# Design review: a minibinder for an XRE family transcriptional regulator

The target was an XRE family transcriptional regulator from Enterobacteriaceae.

Target sequence: MQLNDFLKAGGPKIRKALEQHLGISKSYLSQLATGRAAISPSRCIVIETFTDGKVSRSDMRPSDWAEIWPDYKPKNNTTVQEETD

Starting binder sequence: SEAEEWAEFLAELVEEDAKVAESPEALLEMVDGAFANFVSDYRDKFSEKEFKEIYRVMMRAYERRVNQ

Here is the predicted structure of the unmutated complex.
């Protein structure tokens, strides 16, 4: 899911918790969430972990995630790429 | 209430923006932009009365910084 959607659903407490976890201002987190500022590759990993994978690095950097993490395989909410073995 | 929690959150945002704003006019633009984004995101969650209250709290924080 998109970072902005995660934060909208999480409310003010979740938003404040992520601000504190990243050590950034409310305004800067808003810029990251809305795409006005780029999310660094290292922050992508921190945010992905904080959100328990709900907001992935490929969600946050859709244009270049494959170049940054060539061995990374994007996940979706349905999880596994295949139904069953 | 959640509207009150958001009002406090957004008032804190105004205080943070005041530290980096170039002028009172620039700060007002940042306040109005933040409020417009909030309304766009949550218009189905709060009443017009609640939005007006949130804006009033944000403007109180703005006025305190400008009138220092």
């Amino acid at each position: 899911m998109q970072l902005n959607d995660f934060l909208k659903a999480g409310g003010p407490k979740i938003r404040k918790a992520l601000e504190q976890h990243l050590g950034i201002s409310k305004s800067y987190l808003s810029q990251l969430a809305t795409g006005r500022a780029a999310i660094s590759p290292s922050r992508c990993i921190v945010i992905e972990t904080f959100t328990d994978g709900k907001v992935s690095r490929s969600d946050m950097r859709p244009s270049d995630w494959a170049e940054i993490w060539p061995d990374y395989k994007p996940k979706n909410n349905t999880t596994v790429q295949e139904e069953t073995d | 209430s959640e509207a009150e929690e958001w009002a406090e959150f957004l008032a804190e945002l105004v205080e943070e923006d005041a530290k980096v704003a170039e002028s009172p006019e620039a700060l007002l633009e940042m306040v109005d932009g933040a409020f417009a984004n909030f309304v766009s995101d949550y218009r189905d969650k709060f009443s017009e009365k609640e939005f007006k209250e949130i804006y009033r709290v944000m403007m109180r924080a703005y006025e305190r910084r400008v009138n220092q």

All structures and binding outcomes described here were computational predictions, and none came from an assay.

## Trial 1: F9K

According to the prediction, F9K made the binder worse at holding the target. In the starting design, which served as the reference, F9 on the binder's first helix lay against target P12, R15, E19 and K26. Lysine left the binder without a reliably modelled position. A flexible, positive side chain was probably a poor substitute for a flat ring beside the target's arginine and lysine. The reference was unchanged.

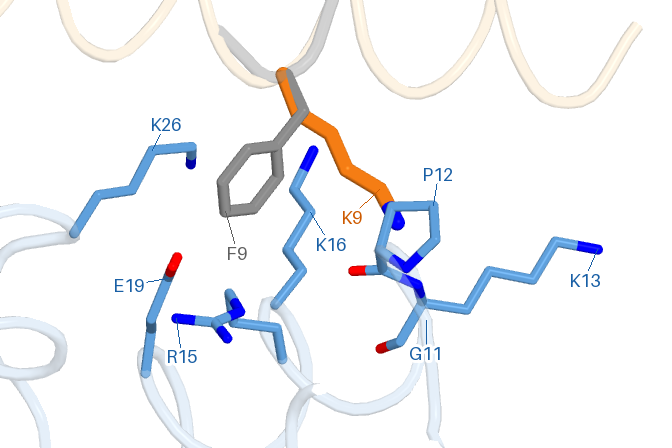
F9K laid onto the earlier design's pose, with the old side chain gray, the new one orange and target residues, including P12, R15, E19 and K26, blue. The close-ups each come from a single predicted structure, whose polar contacts are dashed; some don't hold up in repeat predictions, and the text doesn't count them.

## Trial 2: N37L

The predicted effect of N37L was to strengthen binding. Neither asparagine nor leucine at this site on the binder's second helix kept up contact with the target. Elsewhere, binder D17 gained a hydrogen bond to target S27, while binder Y42 lost its packing against target K8. Leucine favors helices more than asparagine does and may have steadied the fold, but no direct contact explained the gain. The N37L variant became the reference.

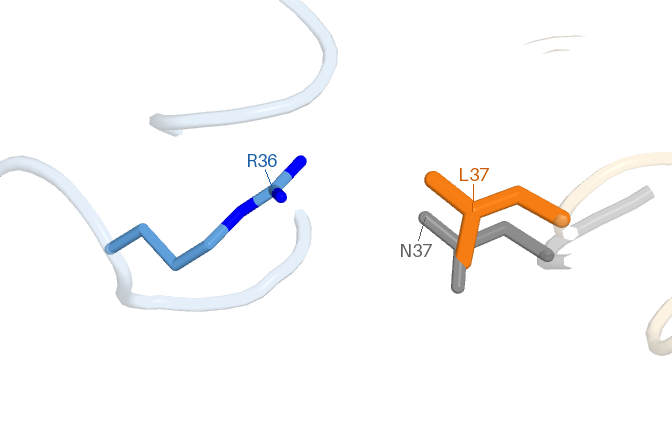
N37L on the binder, with target R36.

## Trial 3: D17E

Adding D17E to the binder was expected to make binding weaker. D17, on the binder's first helix, had formed a hydrogen bond with target S27, and the glutamate variant could not be placed with confidence. Glutamate kept the charge but added a methylene group, which suggested that reach and geometry mattered here. Aspartate was retained.

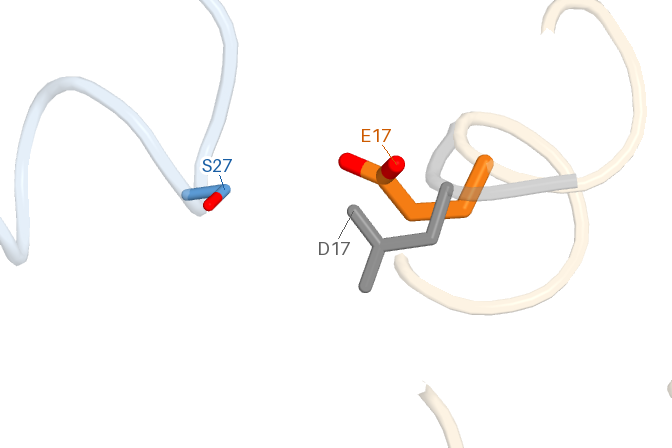
D17E on the binder, with target S27.

## Trial 4: L13M

Judged against the reference, L13M conferred improved predicted binding. Leucine and methionine at this first-helix position both rested against target K26, and the variant also regained the packing of binder Y42 against target K8. Unbranched, flexible methionine may have fitted the hydrocarbon stem of the lysine better while keeping the site nonpolar. The reference became N37L+L13M.

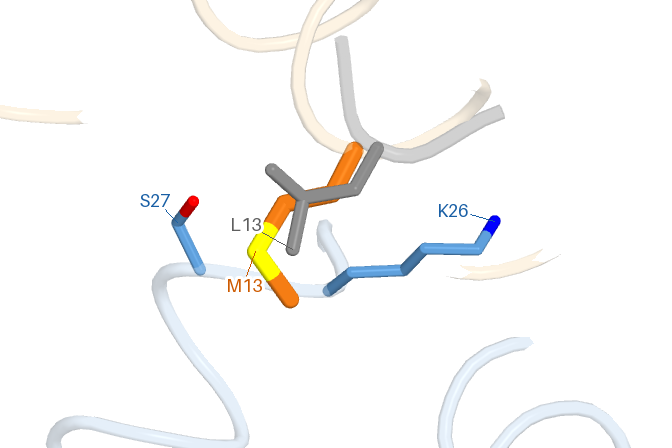
L13M on the binder, with target K26 and S27.

## Trial 5: F9S

The prediction was that F9S made the binder far worse at holding the target. In the reference, binder F9 nestled among target P12, R15, K16 and K26, whereas serine yielded no dependable bound arrangement. A small polar side chain presumably could not cover the proline and the long stems of the basic residues as the ring had. The replacement was dropped.

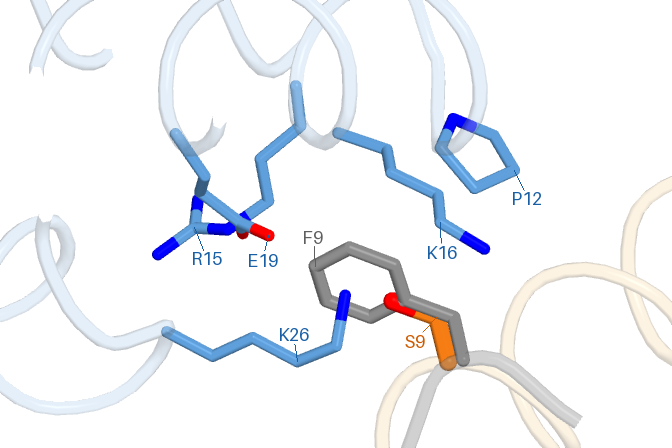
F9S on the binder, with target P12, R15, K16, E19 and K26.

## Trial 6: W6V

What W6V did to modelled binding was to weaken it greatly. W6, on the binder's first helix, had lain across target G11, P12 and R15, and the valine variant's placement was uncertain. Glycine leaves the backbone accessible to a broad ring such as tryptophan's, and valine was probably too short to cover that surface. The reference kept W6.

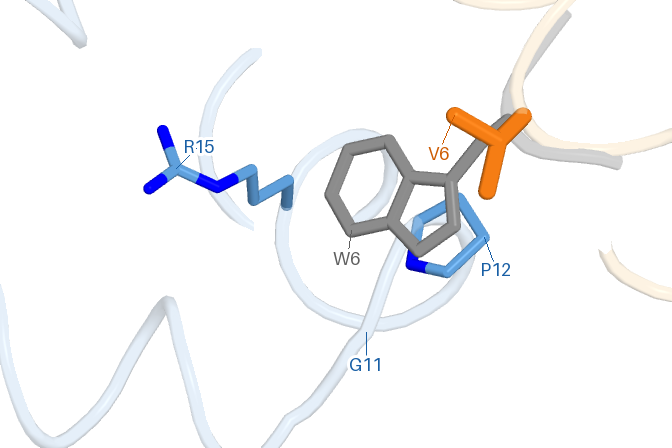
W6V laid onto the earlier design's pose, with target G11, P12 and R15.

## Trial 7: F9Y

Adding F9Y was predicted to make binding tighter. Tyrosine preserved the ring's contacts with target P12, R15, K16 and K26, and it also reached target E19, both touching it and forming a hydrogen bond. The likely benefit was a hydroxyl that could donate to the carboxylate at no cost to the aromatic packing. The reference became N37L+L13M+F9Y.

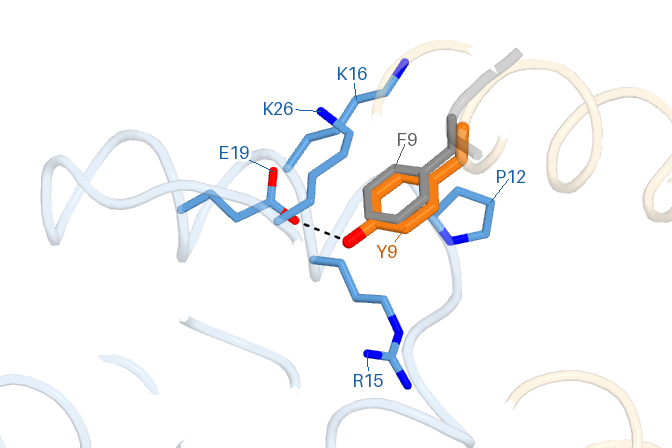
F9Y on the binder, with target P12, R15, K16, E19 and K26.

## Trial 8: M13K

Compared with the reference, M13K gave diminished binding in the model. Methionine had leaned on target K26, and the new lysine touched both K26 and S27 of the target. However, binder E12 lost its packing against target K26, and binder D17 lost its hydrogen bond to target S27. A positive charge beside the target's lysine may have unsettled these neighboring interactions. Methionine stayed.

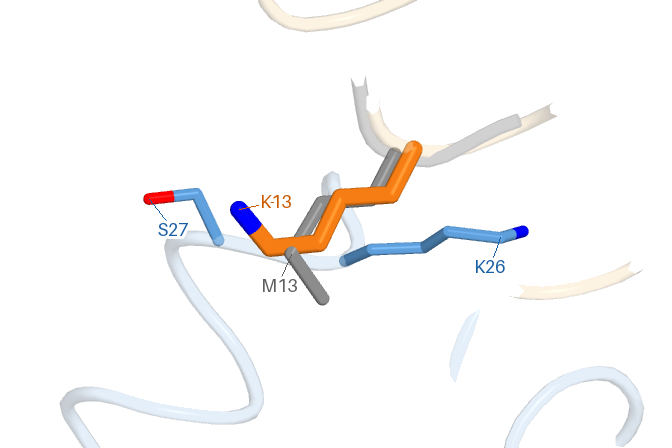
M13K on the binder, with target K26 and S27.

## Trial 9: Y9E

According to the prediction, Y9E left the binder much less able to hold the target. Glutamate still touched target R15 and K26 and formed a salt bridge with the latter, but it gave up target P12 and K16. It also put a negative charge near target E19, where tyrosine had made a hydrogen bond.

Binder E5 settled against target P12, while binder E16 lost both its salt bridge to target K26 and its unfavorable closeness to target E19. The new interactions apparently could not make up for the missing ring, and Y9 was retained.

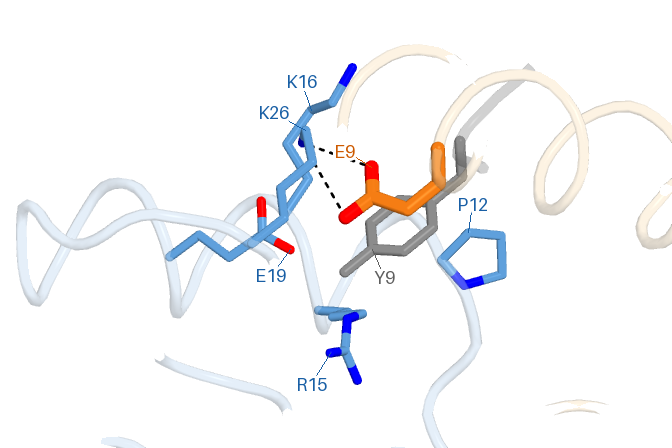
Y9E on the binder, with target P12, R15, K16, E19 and K26.

## Trial 10: E5W

The computed effect of E5W was to weaken binding. E5, on the binder's first helix, had only grazed target P12 and K13, and tryptophan merely brushed that proline. These contacts said little about the decline, although a large hydrophobic ring left mostly exposed may have been a liability. The replacement was not carried forward.

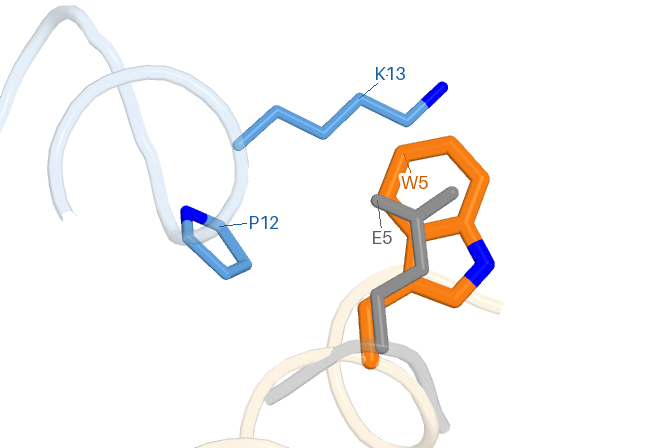
E5W on the binder, with target P12 and K13.

## Trial 11: A36R

Adding A36R to the binder was expected to leave binding about the same. Neither alanine nor arginine at this second-helix position made lasting contact with the target, so the added length and charge seemed to have nothing to act on. The reference kept alanine.

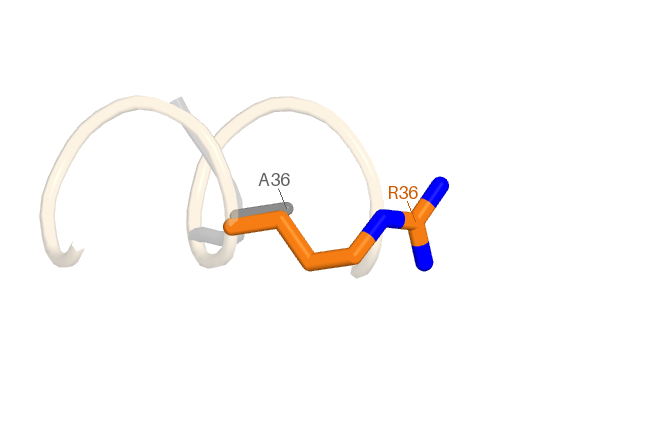
A36R on the binder, with no target residue close enough to be drawn.

## Trial 12: Y9H

Judged against the reference, Y9H sharply diminished predicted binding. Histidine stayed against target P12, R15 and K26 but lost target K16 and E19, including the hydrogen bond. As with Y9E, binder E16 no longer lay close to target E19 or formed a salt bridge with target K26. Aromatic character alone appeared insufficient, perhaps because the smaller, more polar ring could not span the site. Tyrosine stayed.

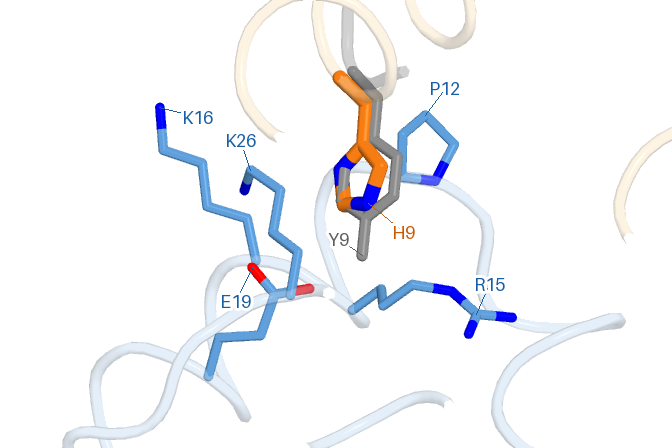
Y9H on the binder, with target P12, R15, K16, E19 and K26.

## Trial 13: D41M

In the prediction, D41M made the binder neither clearly better nor clearly worse at holding the target. D41, on the binder's second helix, had rested against target K8, and methionine instead made a backbone hydrogen bond to that residue. The roughly even exchange suggested that the negative charge was dispensable here. The reference was unchanged.

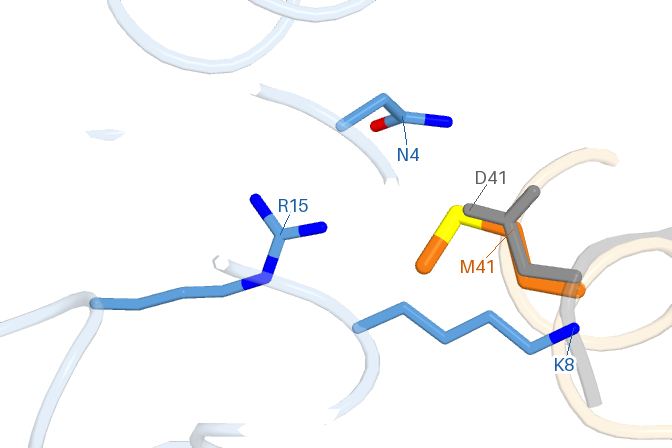
D41M on the binder, with target N4, K8 and R15.

## Trial 14: E12D

What E12D did to computed binding was to leave it much as it was. E12, on the binder's first helix, had formed salt bridges with target K16 and K26 and lain alongside the latter. The shorter aspartate kept only the packing. Those salt bridges may have contributed little, as is common for ion pairs exposed to water. The reference kept E12.

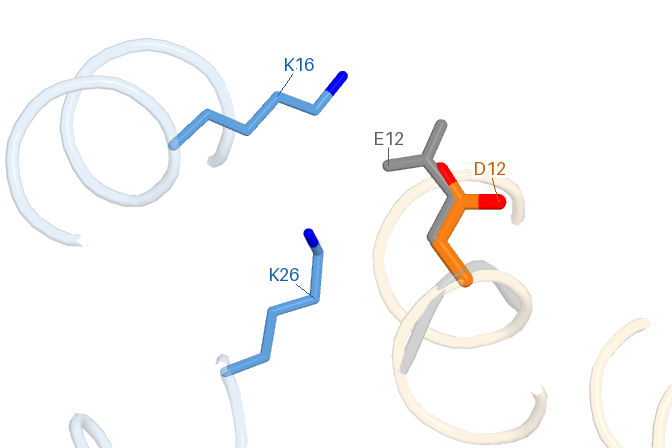
E12D on the binder, with target K16 and K26.

## Trial 15: D17A

Adding D17A was predicted to make binding far weaker. Alanine removed the hydrogen bond to target S27 and made no consistent contact in its place. Together with D17E, this suggested that the position needed a hydrogen bond acceptor held at aspartate's length. Binder D17 was retained.

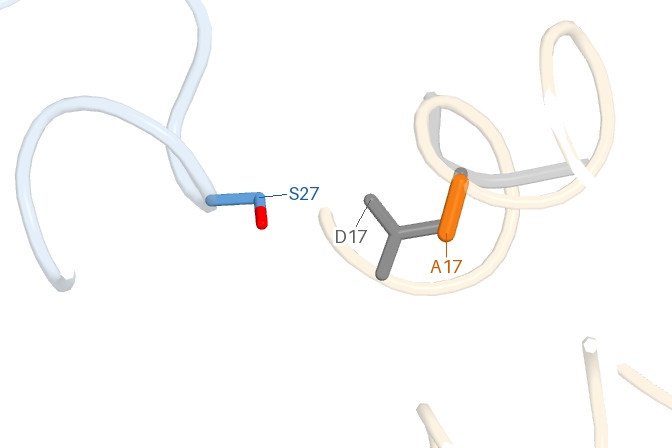
D17A on the binder, with target S27.

## Trial 16: E16K

Against the reference, E16K conferred greatly diminished binding in the model. E16, on the binder's first helix, had engaged target K26 through packing, a salt bridge and a hydrogen bond to the lysine's backbone, despite sitting near the like-charged target E19. The variant had no trustworthy bound position. Reversing the charge probably sacrificed the hold on target K26, outweighing any relief near target E19. Glutamate stayed.

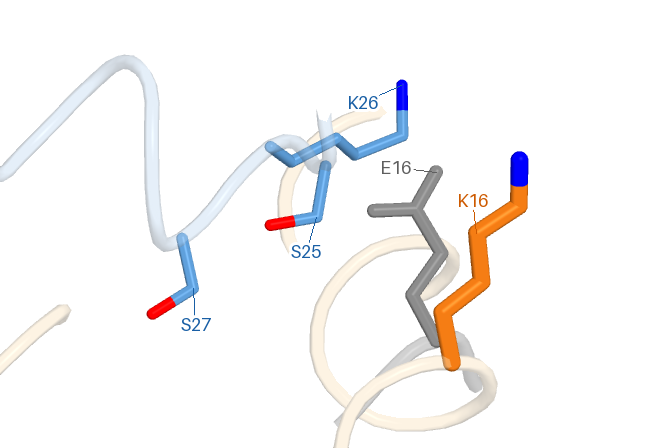
E16K on the binder, with target S25, K26 and S27.

## Trial 17: E5N

According to the prediction, E5N left the binder about as good at holding the target. Glutamate had made glancing contact with target P12 and K13, and asparagine only skimmed the proline. This peripheral position seemed not to need its charge, although it had accepted a small polar residue more readily than tryptophan. The reference kept E5.

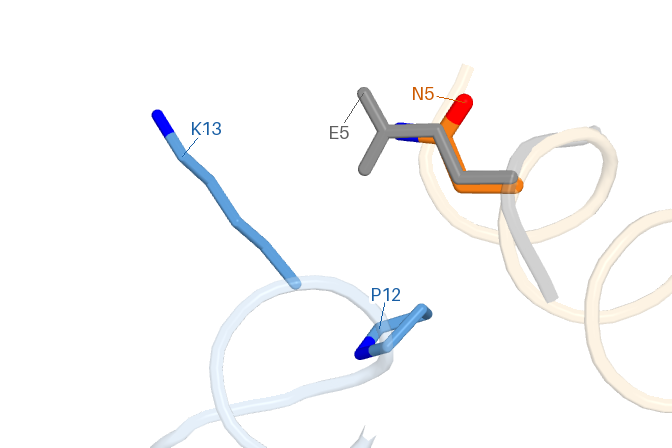
E5N on the binder, with target P12 and K13.

## Trial 18: Y9Q

The predicted effect of Y9Q was to weaken binding severely. Glutamine touched target P12 and K16 and formed hydrogen bonds with target K26 and the backbone of target P12. It lost tyrosine's packing against target R15, E19 and K26, along with the hydrogen bond to E19.

Binder E2 and E5 came to rest on target P12, and E5 gained a salt bridge to target K13. Binder E16 again lost its salt bridge to target K26 and its proximity to target E19. The added contacts appeared to be no substitute for a well-fitted ring, and the replacement was dropped.

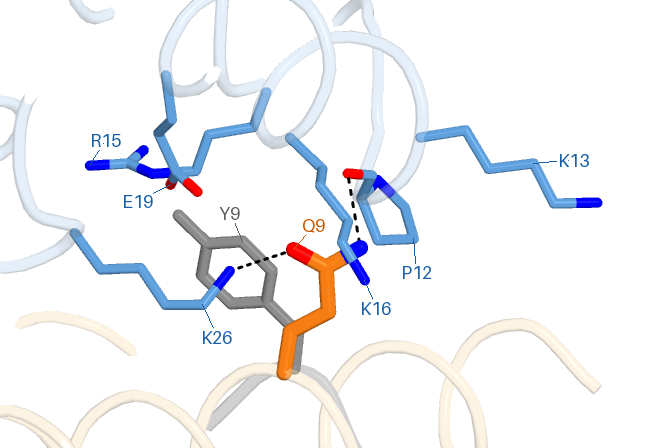
Y9Q on the binder, with target P12, K13, R15, K16, E19 and K26.

## Final design: N37L+L13M+F9Y

The best design in the series carried N37L+L13M+F9Y. Its predicted binding was far better than that of the starting design, and its interface was modelled with confidence.

Final binder sequence: SEAEEWAEYLAEMVEEDAKVAESPEALLEMVDGAFALFVSDYRDKFSEKEFKEIYRVMMRAYERRVNQ

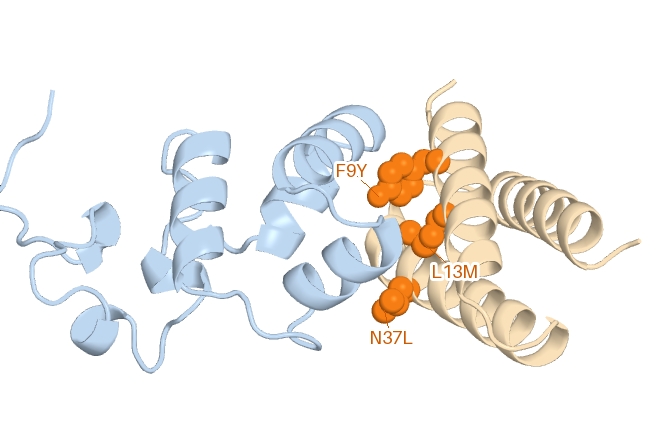
The whole final complex, with the target pale blue, the binder pale orange and the side chains that differ from the start as orange spheres.

## What the predictions favored

The binder's first helix carried most of the interface, and the predictions favored large aromatic residues at positions 6 and 9. Binder W6 covered target G11, P12 and R15, and valine was a very poor substitute. At binder position 9, tyrosine did best, lying among target P12, R15, K16 and K26 and forming a hydrogen bond with target E19. Phenylalanine came next, while lysine, serine, glutamate, histidine and glutamine all reduced predicted binding.

Around target K26 and S27, the favored binder residues were flexible, nonpolar M13, acidic E16 and short, hydrogen-bonding D17. The predictions argued against lysine at position 13 or 16, and against either lengthening D17 or removing its carboxylate.

On the binder's second helix, leucine was favored at position 37, apparently for an indirect reason. Binder D41 and Y42 met target K8, although Y42 was never varied. E5N, E12D, A36R and D41M each left predicted binding about the same, which marked those positions as the likeliest to tolerate change, provided that bulky tryptophan was avoided at position 5.